Client: The target is a rhodanese-like domain-containing protein from Chitinophaga.

Target sequence: MRQQITTARLFGLEEISPEDVLRRLGEPGVRVIDNNPCASFKRHHIPGARHLDPGDYGAVDLECGQDDVLVFYCSDSLCGAAPYAAKRARNMGFTHVFVMTQGLTAWLKKGYPVKKV

Starting minibinder: QDLRAELAEYFAKKGSPSMKRTFYDDDKPAKVSINKKIYKGETSLKLNGKNYFLSFELSPYSPNYPDRLLLTELD

Predicted starting complex, target first:
Amino acid sequence: MRQQITTARLFGLEEISPEDVLRRLGEPGVRVIDNNPCASFKRHHIPGARHLDPGDYGAVDLECGQDDVLVFYCSDSLCGAAPYAAKRARNMGFTHVFVMTQGLTAWLKKGYPVKKV
Amino acid sequence: QDLRAELAEYFAKKGSPSMKRTFYDDDKPAKVSINKKIYKGETSLKLNGKNYFLSFELSPYSPNYPDRLLLTELD
């Protein structure tokens, strides 16, 4: 039987489901980061998400404390942007870092809410 | 048994000048263009004594990580 290794697990990152993210939207201390291209973010993103370039953002851009929960996402389970951005956040000292590996594709398929710019 | 290091070595051995990028260097973002071409590849390879299927897509616009990566352990 073939076993797929998610990009987040390959990089040693914790994962979070779209259902769990939906349940936690709006909780104090939970920050959601969209690592999709800017045009995608403007078209649709998870409510309250910030758009950050996975390679160019710094700790200040997260606008939260190092004990806050960070959730990074991009398009789907094959996308490398969010795992890379999340790895960088761990290297910056953030301790509660998660990747929503199933991505925006799964979020949309489940019919969960989105915002636009 | 660090799969990330093995994959980085694989890409280094298979890369052309247009494929040179830091696969696991999270602290040194690179802005290297790989001839402005998207490179896709599929192969079977052995990493740390196990067989894998690797499928990937690299882009000159995201030089610090693969745009897409699928790694499947084969039985």
């Amino acid at each position: 039987m073939r076993q797929q290794i998610t990009t987040a697990r390959l990089f040693g990152l914790e994962e979070i489901s779209p259902e769990d993210v939906l349940r936690r939207l709006g909780e104090p201390g939970v920050r959601v980061i969209d690592n999709n291209p800017c045009a995608s973010f403007k078209r649709h993103h998870i409510p309250g998400a910030r758009h950050l370039d996975p390679g160019d953002y710094g700790a200040v851009d997260l606008e939260c404390g190092q004990d806050d929960v960070l959730v990074f996402y991009c398009s789907d389970s094959l996308c490398g942007a969010a795992p890379y951005a999340a790895k960088r956040a761990r290297n910056m000292g953030f301790t509660h870092v998660f990747v929503m590996t199933q991505g925006l594709t799964a979020w949309l398929k489940k019919g969960y809410p989105v915002k636009k710019v | 048994q660090d799969l990330r290091a093995e994959l980085a070595e694989y890409f280094a051995k298979k890369g052309s000048p247009s494929m040179k990028r830091t696969f696991y260097d999270d602290d040194k973002p690179a802005k290297v263009s790989i001839n402005k071409k998207i490179y896709k590849g599929e192969t079977s390879l052995k990493l740390n004594g196990k067989n894998y299927f690797l499928s990937f897509e690299l882009s000159p616009y995201s030089p610090n990580y693969p745009d897409r990566l699928l790694l499947t352990e084969l039985d």

Consultant: The structures and binding effects here are all predictions, so experiments might show something different.

Client: Does the first step, binder F to P at position 23 with P to A at position 29, outperform the starting design?

Consultant: No, it is predicted to underperform badly, so the start remains our baseline. Binder F23, in the second helix, rests against target F11, while loop residue P29 only grazes target G55 and Y84. Proline removes an aromatic contact and may distort the helix, though the two edits aren't separated.

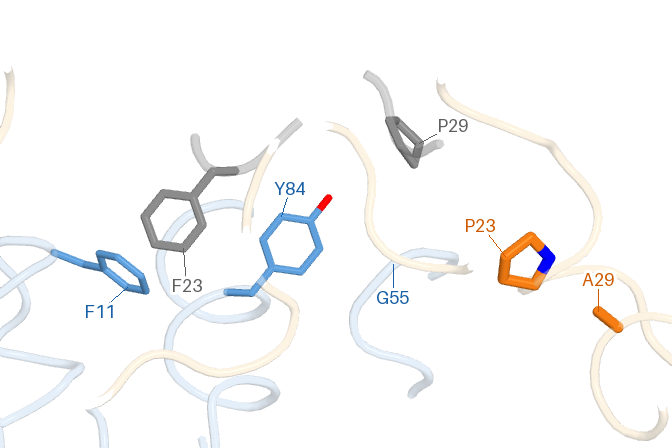
F to P at position 23 and P to A at position 29 are overlaid on the earlier pose, with old side chains gray, new ones orange, and target F11, G55 and Y84 blue. Throughout, dashed lines are the polar contacts of just the one model drawn; the text follows the consensus of the predictions, so the two can differ.

Client: What would you expect from R to P at position 4 with R to Y at position 68?

Consultant: Expect much weaker binding. Binder R4 lies against target L10 and F11, and binder R68 forms a salt bridge with target D76. Proline could disrupt the first helix, and tyrosine cannot supply the bridge's positive charge.

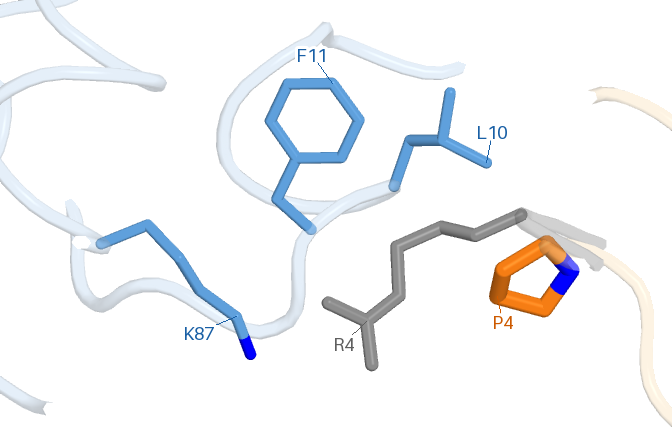
R to P at position 4 is overlaid near target L10, F11 and K87.

Client: What happens with L to Q at position 3 and R to K at position 4?

Consultant: Predicted binding gets much weaker. Both original residues cover target L10. The variant has no reliable placement, but polar glutamine may suit that greasy spot poorly, and lysine lacks arginine's flat end for packing.

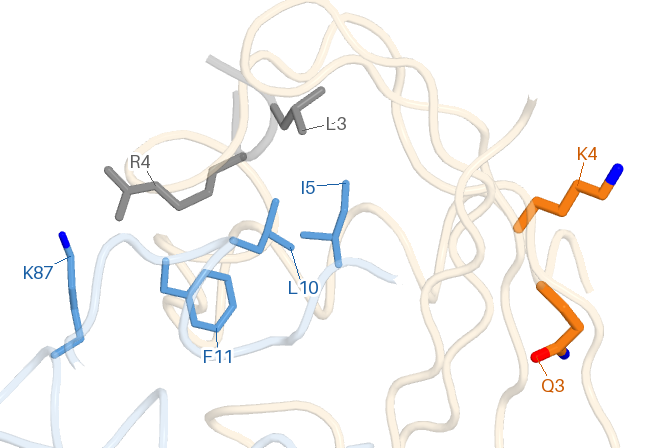
L to Q at position 3 and R to K at position 4 are overlaid near target I5, L10 and F11.

Client: Does D to R at position 26 with D to P at position 67 beat the baseline?

Consultant: No, it is predicted to fall far short. Binder D26 touches target K87 and N91, where arginine could meet charge repulsion. Binder D67 pairs backbones with target G80, which proline, rigid and lacking an amide hydrogen, could disturb.

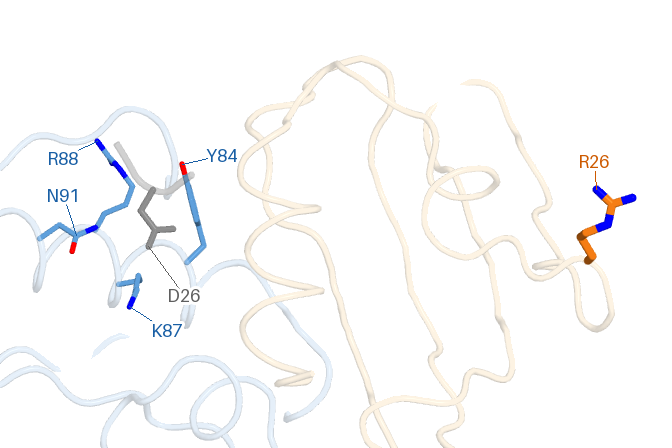
D to R at position 26 is overlaid near target K87, R88 and N91.

Client: What should I expect from L to Y at position 7?

Consultant: Expect far weaker binding. Binder L7, in the first helix, nestles against target L10. Tyrosine gives no dependable docked structure; perhaps its ring and hydroxyl need more room than this spot offers.

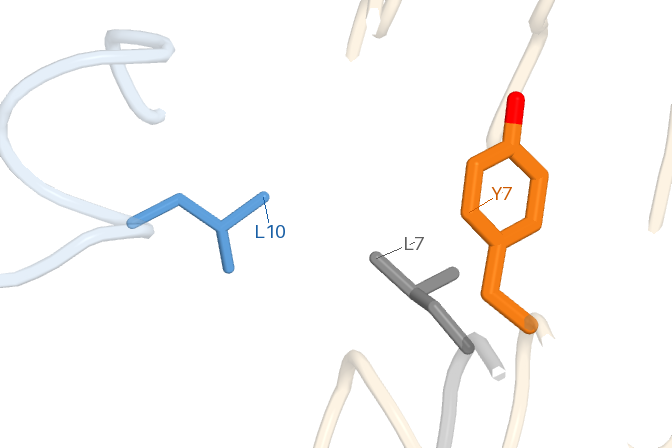
L to Y at position 7 is overlaid beside target L10.

Client: What if we go with F to L at position 23 and P to E at position 29?

Consultant: Modelled binding gets weaker, and the docking is uncertain. Leucine stays hydrophobic but gives up the ring that meets target F11, while losing proline may loosen the binder's loop. Either could contribute.

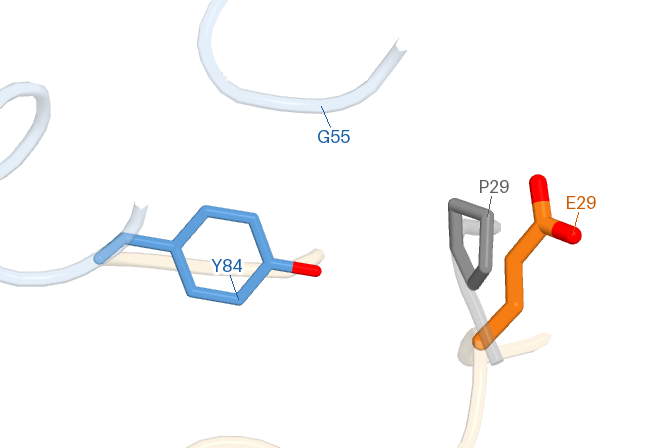
P to E at position 29 is shown with target G55 and Y84.

Client: Is D to G at position 26 an improvement on the baseline?

Consultant: No, its predicted binding is far worse. Glycine removes the side chain beside target K87 and N91 and may make the loop too flexible. This position appears sensitive even without an added positive charge.

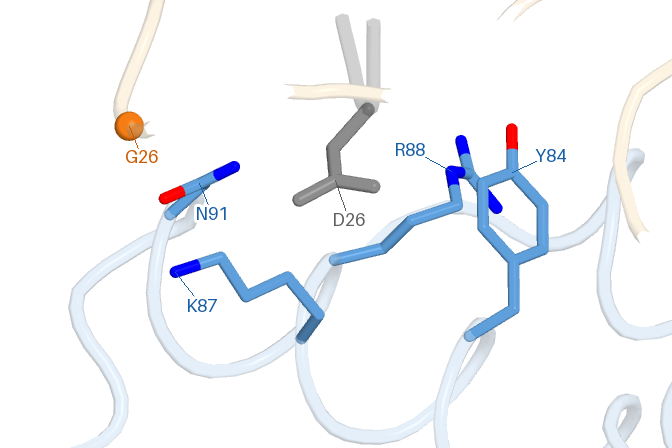
D to G at position 26 is overlaid near target Y84, K87, R88 and N91.

Client: What would you expect from K to N at position 31?

Consultant: Expect a large loss of binding. Binder K31 reaches from a loop to form a salt bridge with target D56. Asparagine, shorter and neutral, presumably cannot replace that attraction.

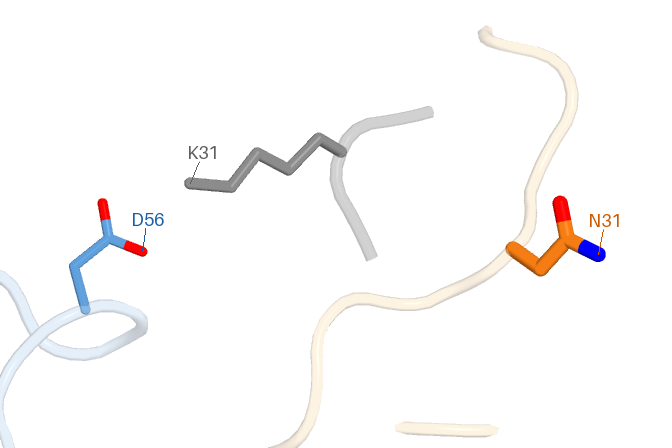
K to N at position 31 is overlaid beside target D56.

Client: What happens with E to V at position 73?

Consultant: Computed binding drops sharply. Binder E73, in the third strand, makes a backbone hydrogen bond with target Q3. Valine could make that bond too, and the variant has no trustworthy placement, so the contacts don't explain this.

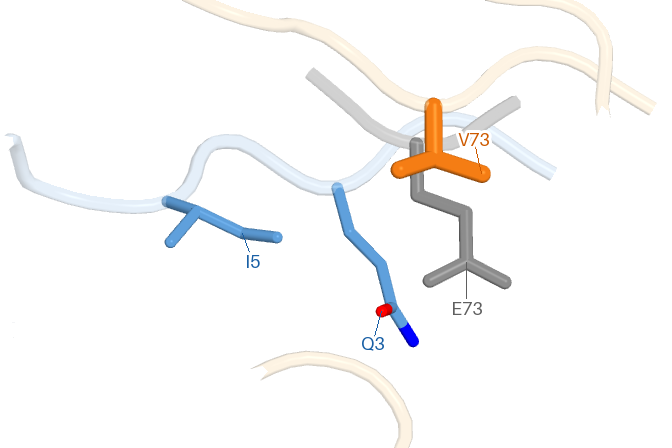
E to V at position 73 is shown with target Q3 and I5.

Client: Does L to F at position 71 with E to A at position 73 outperform the baseline?

Consultant: No, it is predicted to do far worse. Binder L71 pairs backbones with target I5 and tucks against target I5 and L10. Phenylalanine may crowd that space, but losing the glutamate could also be responsible.

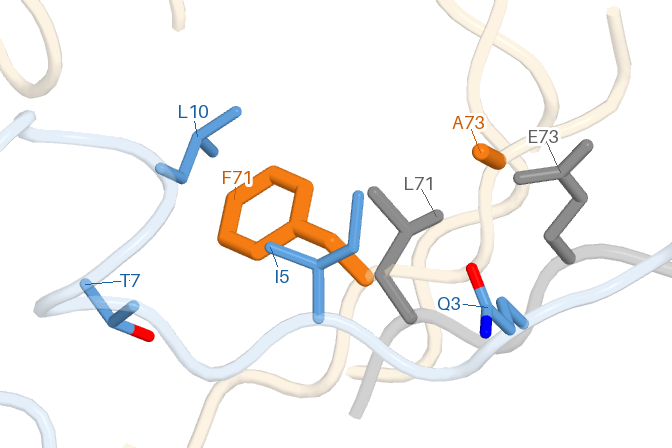
L to F at position 71 and E to A at position 73 appear with target Q3, I5, T7 and L10.

Client: What should I expect from R to S at position 4?

Consultant: Expect weaker binding. Serine is probably too short to cover target L10 and F11 as arginine does, and it is less suited to a helix. Even a charged side chain can offer useful packing surface.

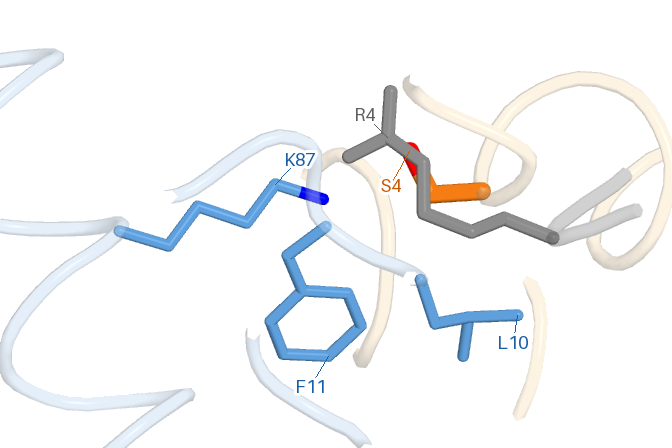
R to S at position 4 is shown with target L10, F11 and K87.

Client: What if we go with E to N at position 73?

Consultant: Predicted binding weakens, although the backbone bond to target Q3 survives. Binder F23 and Y24 gain contacts with target L10 and K87, respectively. However, binder Y52 leaves target I5, binder L69 loses its backbone bond to target L78, and binder D67 now bonds target G80 through its side chain. The looser strand pairing may outweigh the gains.

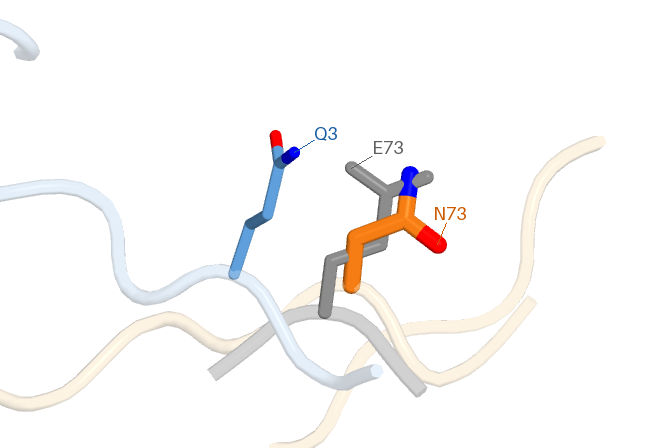
E to N at position 73 is shown beside target Q3.

Client: Is it correct to say that T to V at position 72 outperforms the baseline?

Consultant: Correct, it is predicted to bind better, and this step becomes the baseline. Both side chains lie against target R2, and binder F23 gains contact with target L10. Valine swaps a hydroxyl for a methyl while keeping the branched shape that strands favor, which may better suit the arginine's hydrocarbon stem.

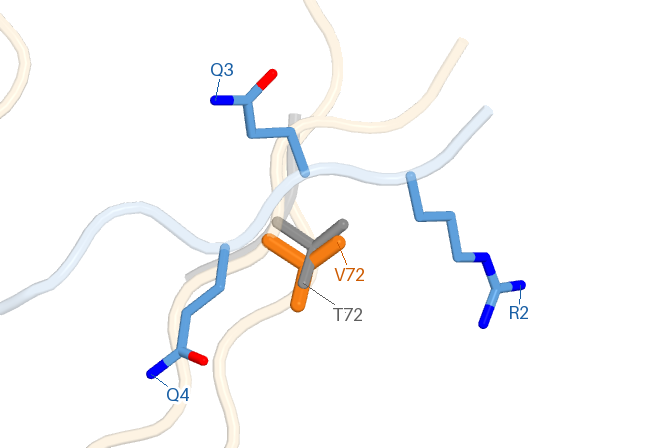
T to V at position 72 is shown with target R2, Q3 and Q4.

Client: What would you expect from adding T to I at position 22 and F to Y at position 53?

Consultant: Expect stronger binding; both edits join the baseline. Binder T22 contacts target F11 and Y84 and has a backbone hydrogen bond to target K87, whereas I22 only brushes that F11. Position 53, in the second strand, has no lasting target contact either way. Binder P66 settles against target G80, while binder F23 leaves target F11. These contacts don't readily explain the gain, and neither edit can take sole credit.

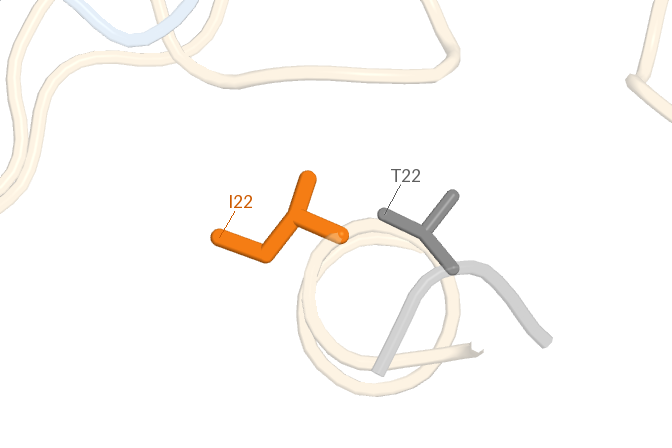
T to I at position 22 is shown with the old binder overlaid on the new pose and no target residue close enough to draw.

Client: What happens with P to D at position 29 and L to H at position 69?

Consultant: Predicted binding gets much weaker, despite new contacts. Binder D29 forms a salt bridge with target R88, and binder H69 hydrogen-bonds to target T7 while keeping the backbone bond to target L78. Binder P66 loses its packing against target G80. Burying polar groups or loosening the loop might cost more than the new bonds return.

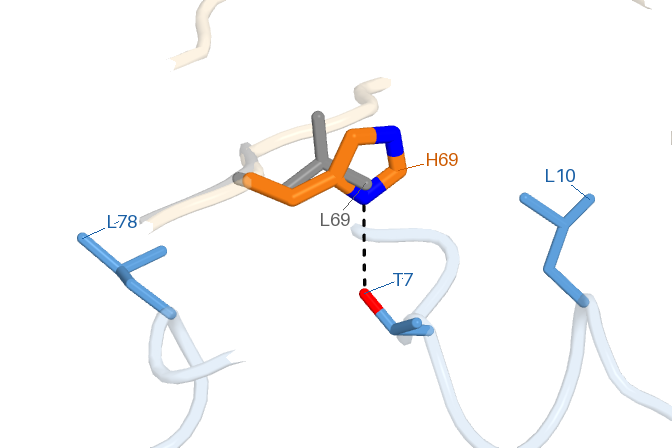
L to H at position 69 is shown with target T7, L10 and L78.

Client: Does R to Y at position 4 with L to Q at position 7 beat the baseline?

Consultant: No, it is predicted to underperform greatly, with no convincing docked arrangement. Together the original residues cover target L10 and F11. A rigid ring and a polar amide may fit that patch poorly.

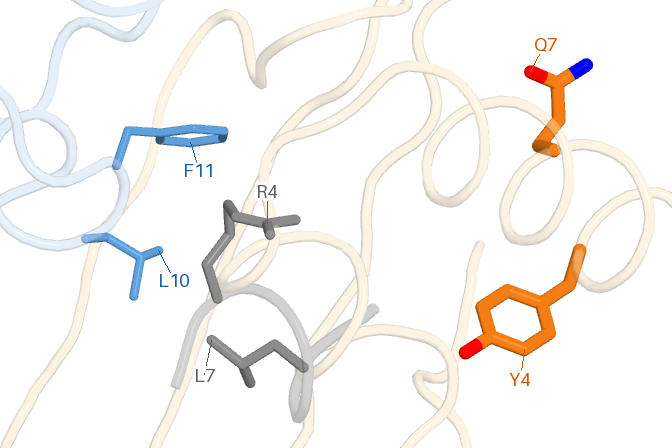
R to Y at position 4 and L to Q at position 7 are overlaid near target L10 and F11.

Client: What should I expect from D to N at position 27 with E to W at position 73?

Consultant: Expect much weaker binding. Binder D27 hydrogen-bonds to target N91, and binder E73 pairs with target Q3. Both edits remove a negative charge and tryptophan adds bulk, but the cause remains unresolved.

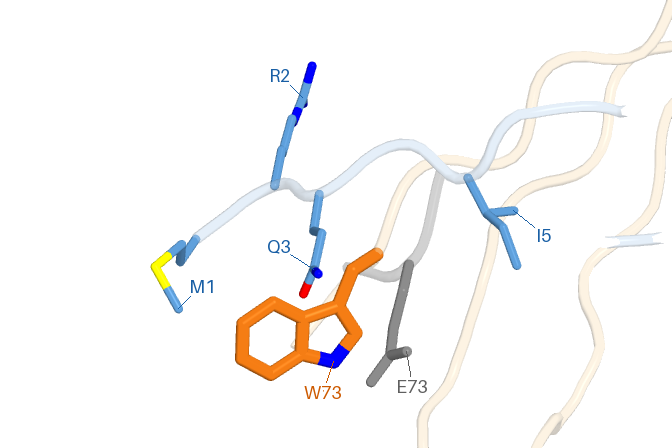
E to W at position 73 is shown with target M1, R2, Q3 and I5.

Client: What if we go with L to I at position 7 and R to Y at position 68?

Consultant: Modelled binding gets weaker. Binder I7 loses leucine's steady contact with target L10. Binder Y68 still leans on target L78, but the salt bridge to target D76 is gone. Either loss could matter.

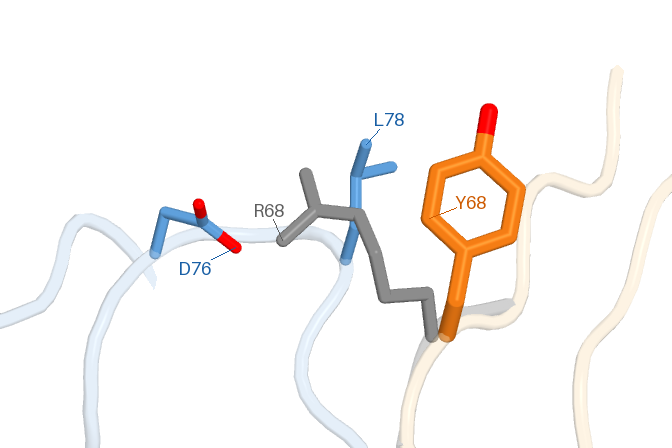
R to Y at position 68 is shown with target D76 and L78.

Client: Does L to I at position 70 outperform the baseline?

Consultant: No, it is predicted to be far worse. Binder L70 spans target Q4 and L78, whereas isoleucine keeps only the L78 contact. Branching nearer the backbone apparently spoils the fit, even at equal size.

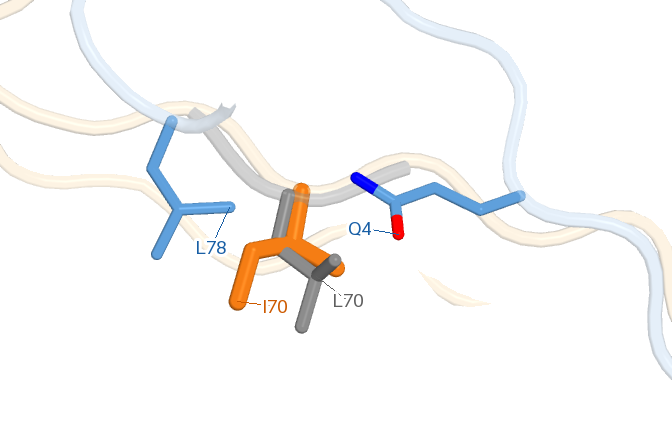
L to I at position 70 is shown with target Q4 and L78.

Client: Which design comes out best overall?

Consultant: The one carrying T to I at position 22, F to Y at position 53 and T to V at position 72. It is predicted to bind far better than the start, with a confidently modelled interface.

Final sequence: QDLRAELAEYFAKKGSPSMKRIFYDDDKPAKVSINKKIYKGETSLKLNGKNYYLSFELSPYSPNYPDRLLLVELD

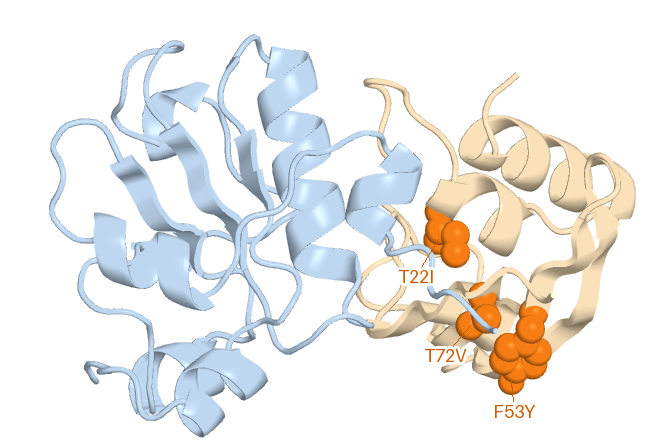
The whole final complex shows the target in pale blue and the binder in pale orange, with side chains that differ from the start as orange spheres.

Client: So what does this target want from a binder?

Consultant: The predictions favor backbone pairing along and just before the third strand, where binder P66, L69, L71 and E73 meet target G80, L78, I5 and Q3, respectively. On that strand they favor leucine at 70, valine at 72 and glutamate at 73, and probably arginine at 68 facing target D76. They also favor covering target L10 and F11, using binder leucines at 3 and 7, a long arginine at 4 and an aromatic ring at 23. Binder Y65 adds broad packing around target P54 and Y84.

Binder I22 and Y53 are supported only as a pair. Binder D26 and K31 look worth keeping, though their starting contacts aren't among the final ones. The predictions argue against prolines in the contacting helices or strand, against reshaping well-fitted leucines, and against assuming that extra polar bonds make a better design.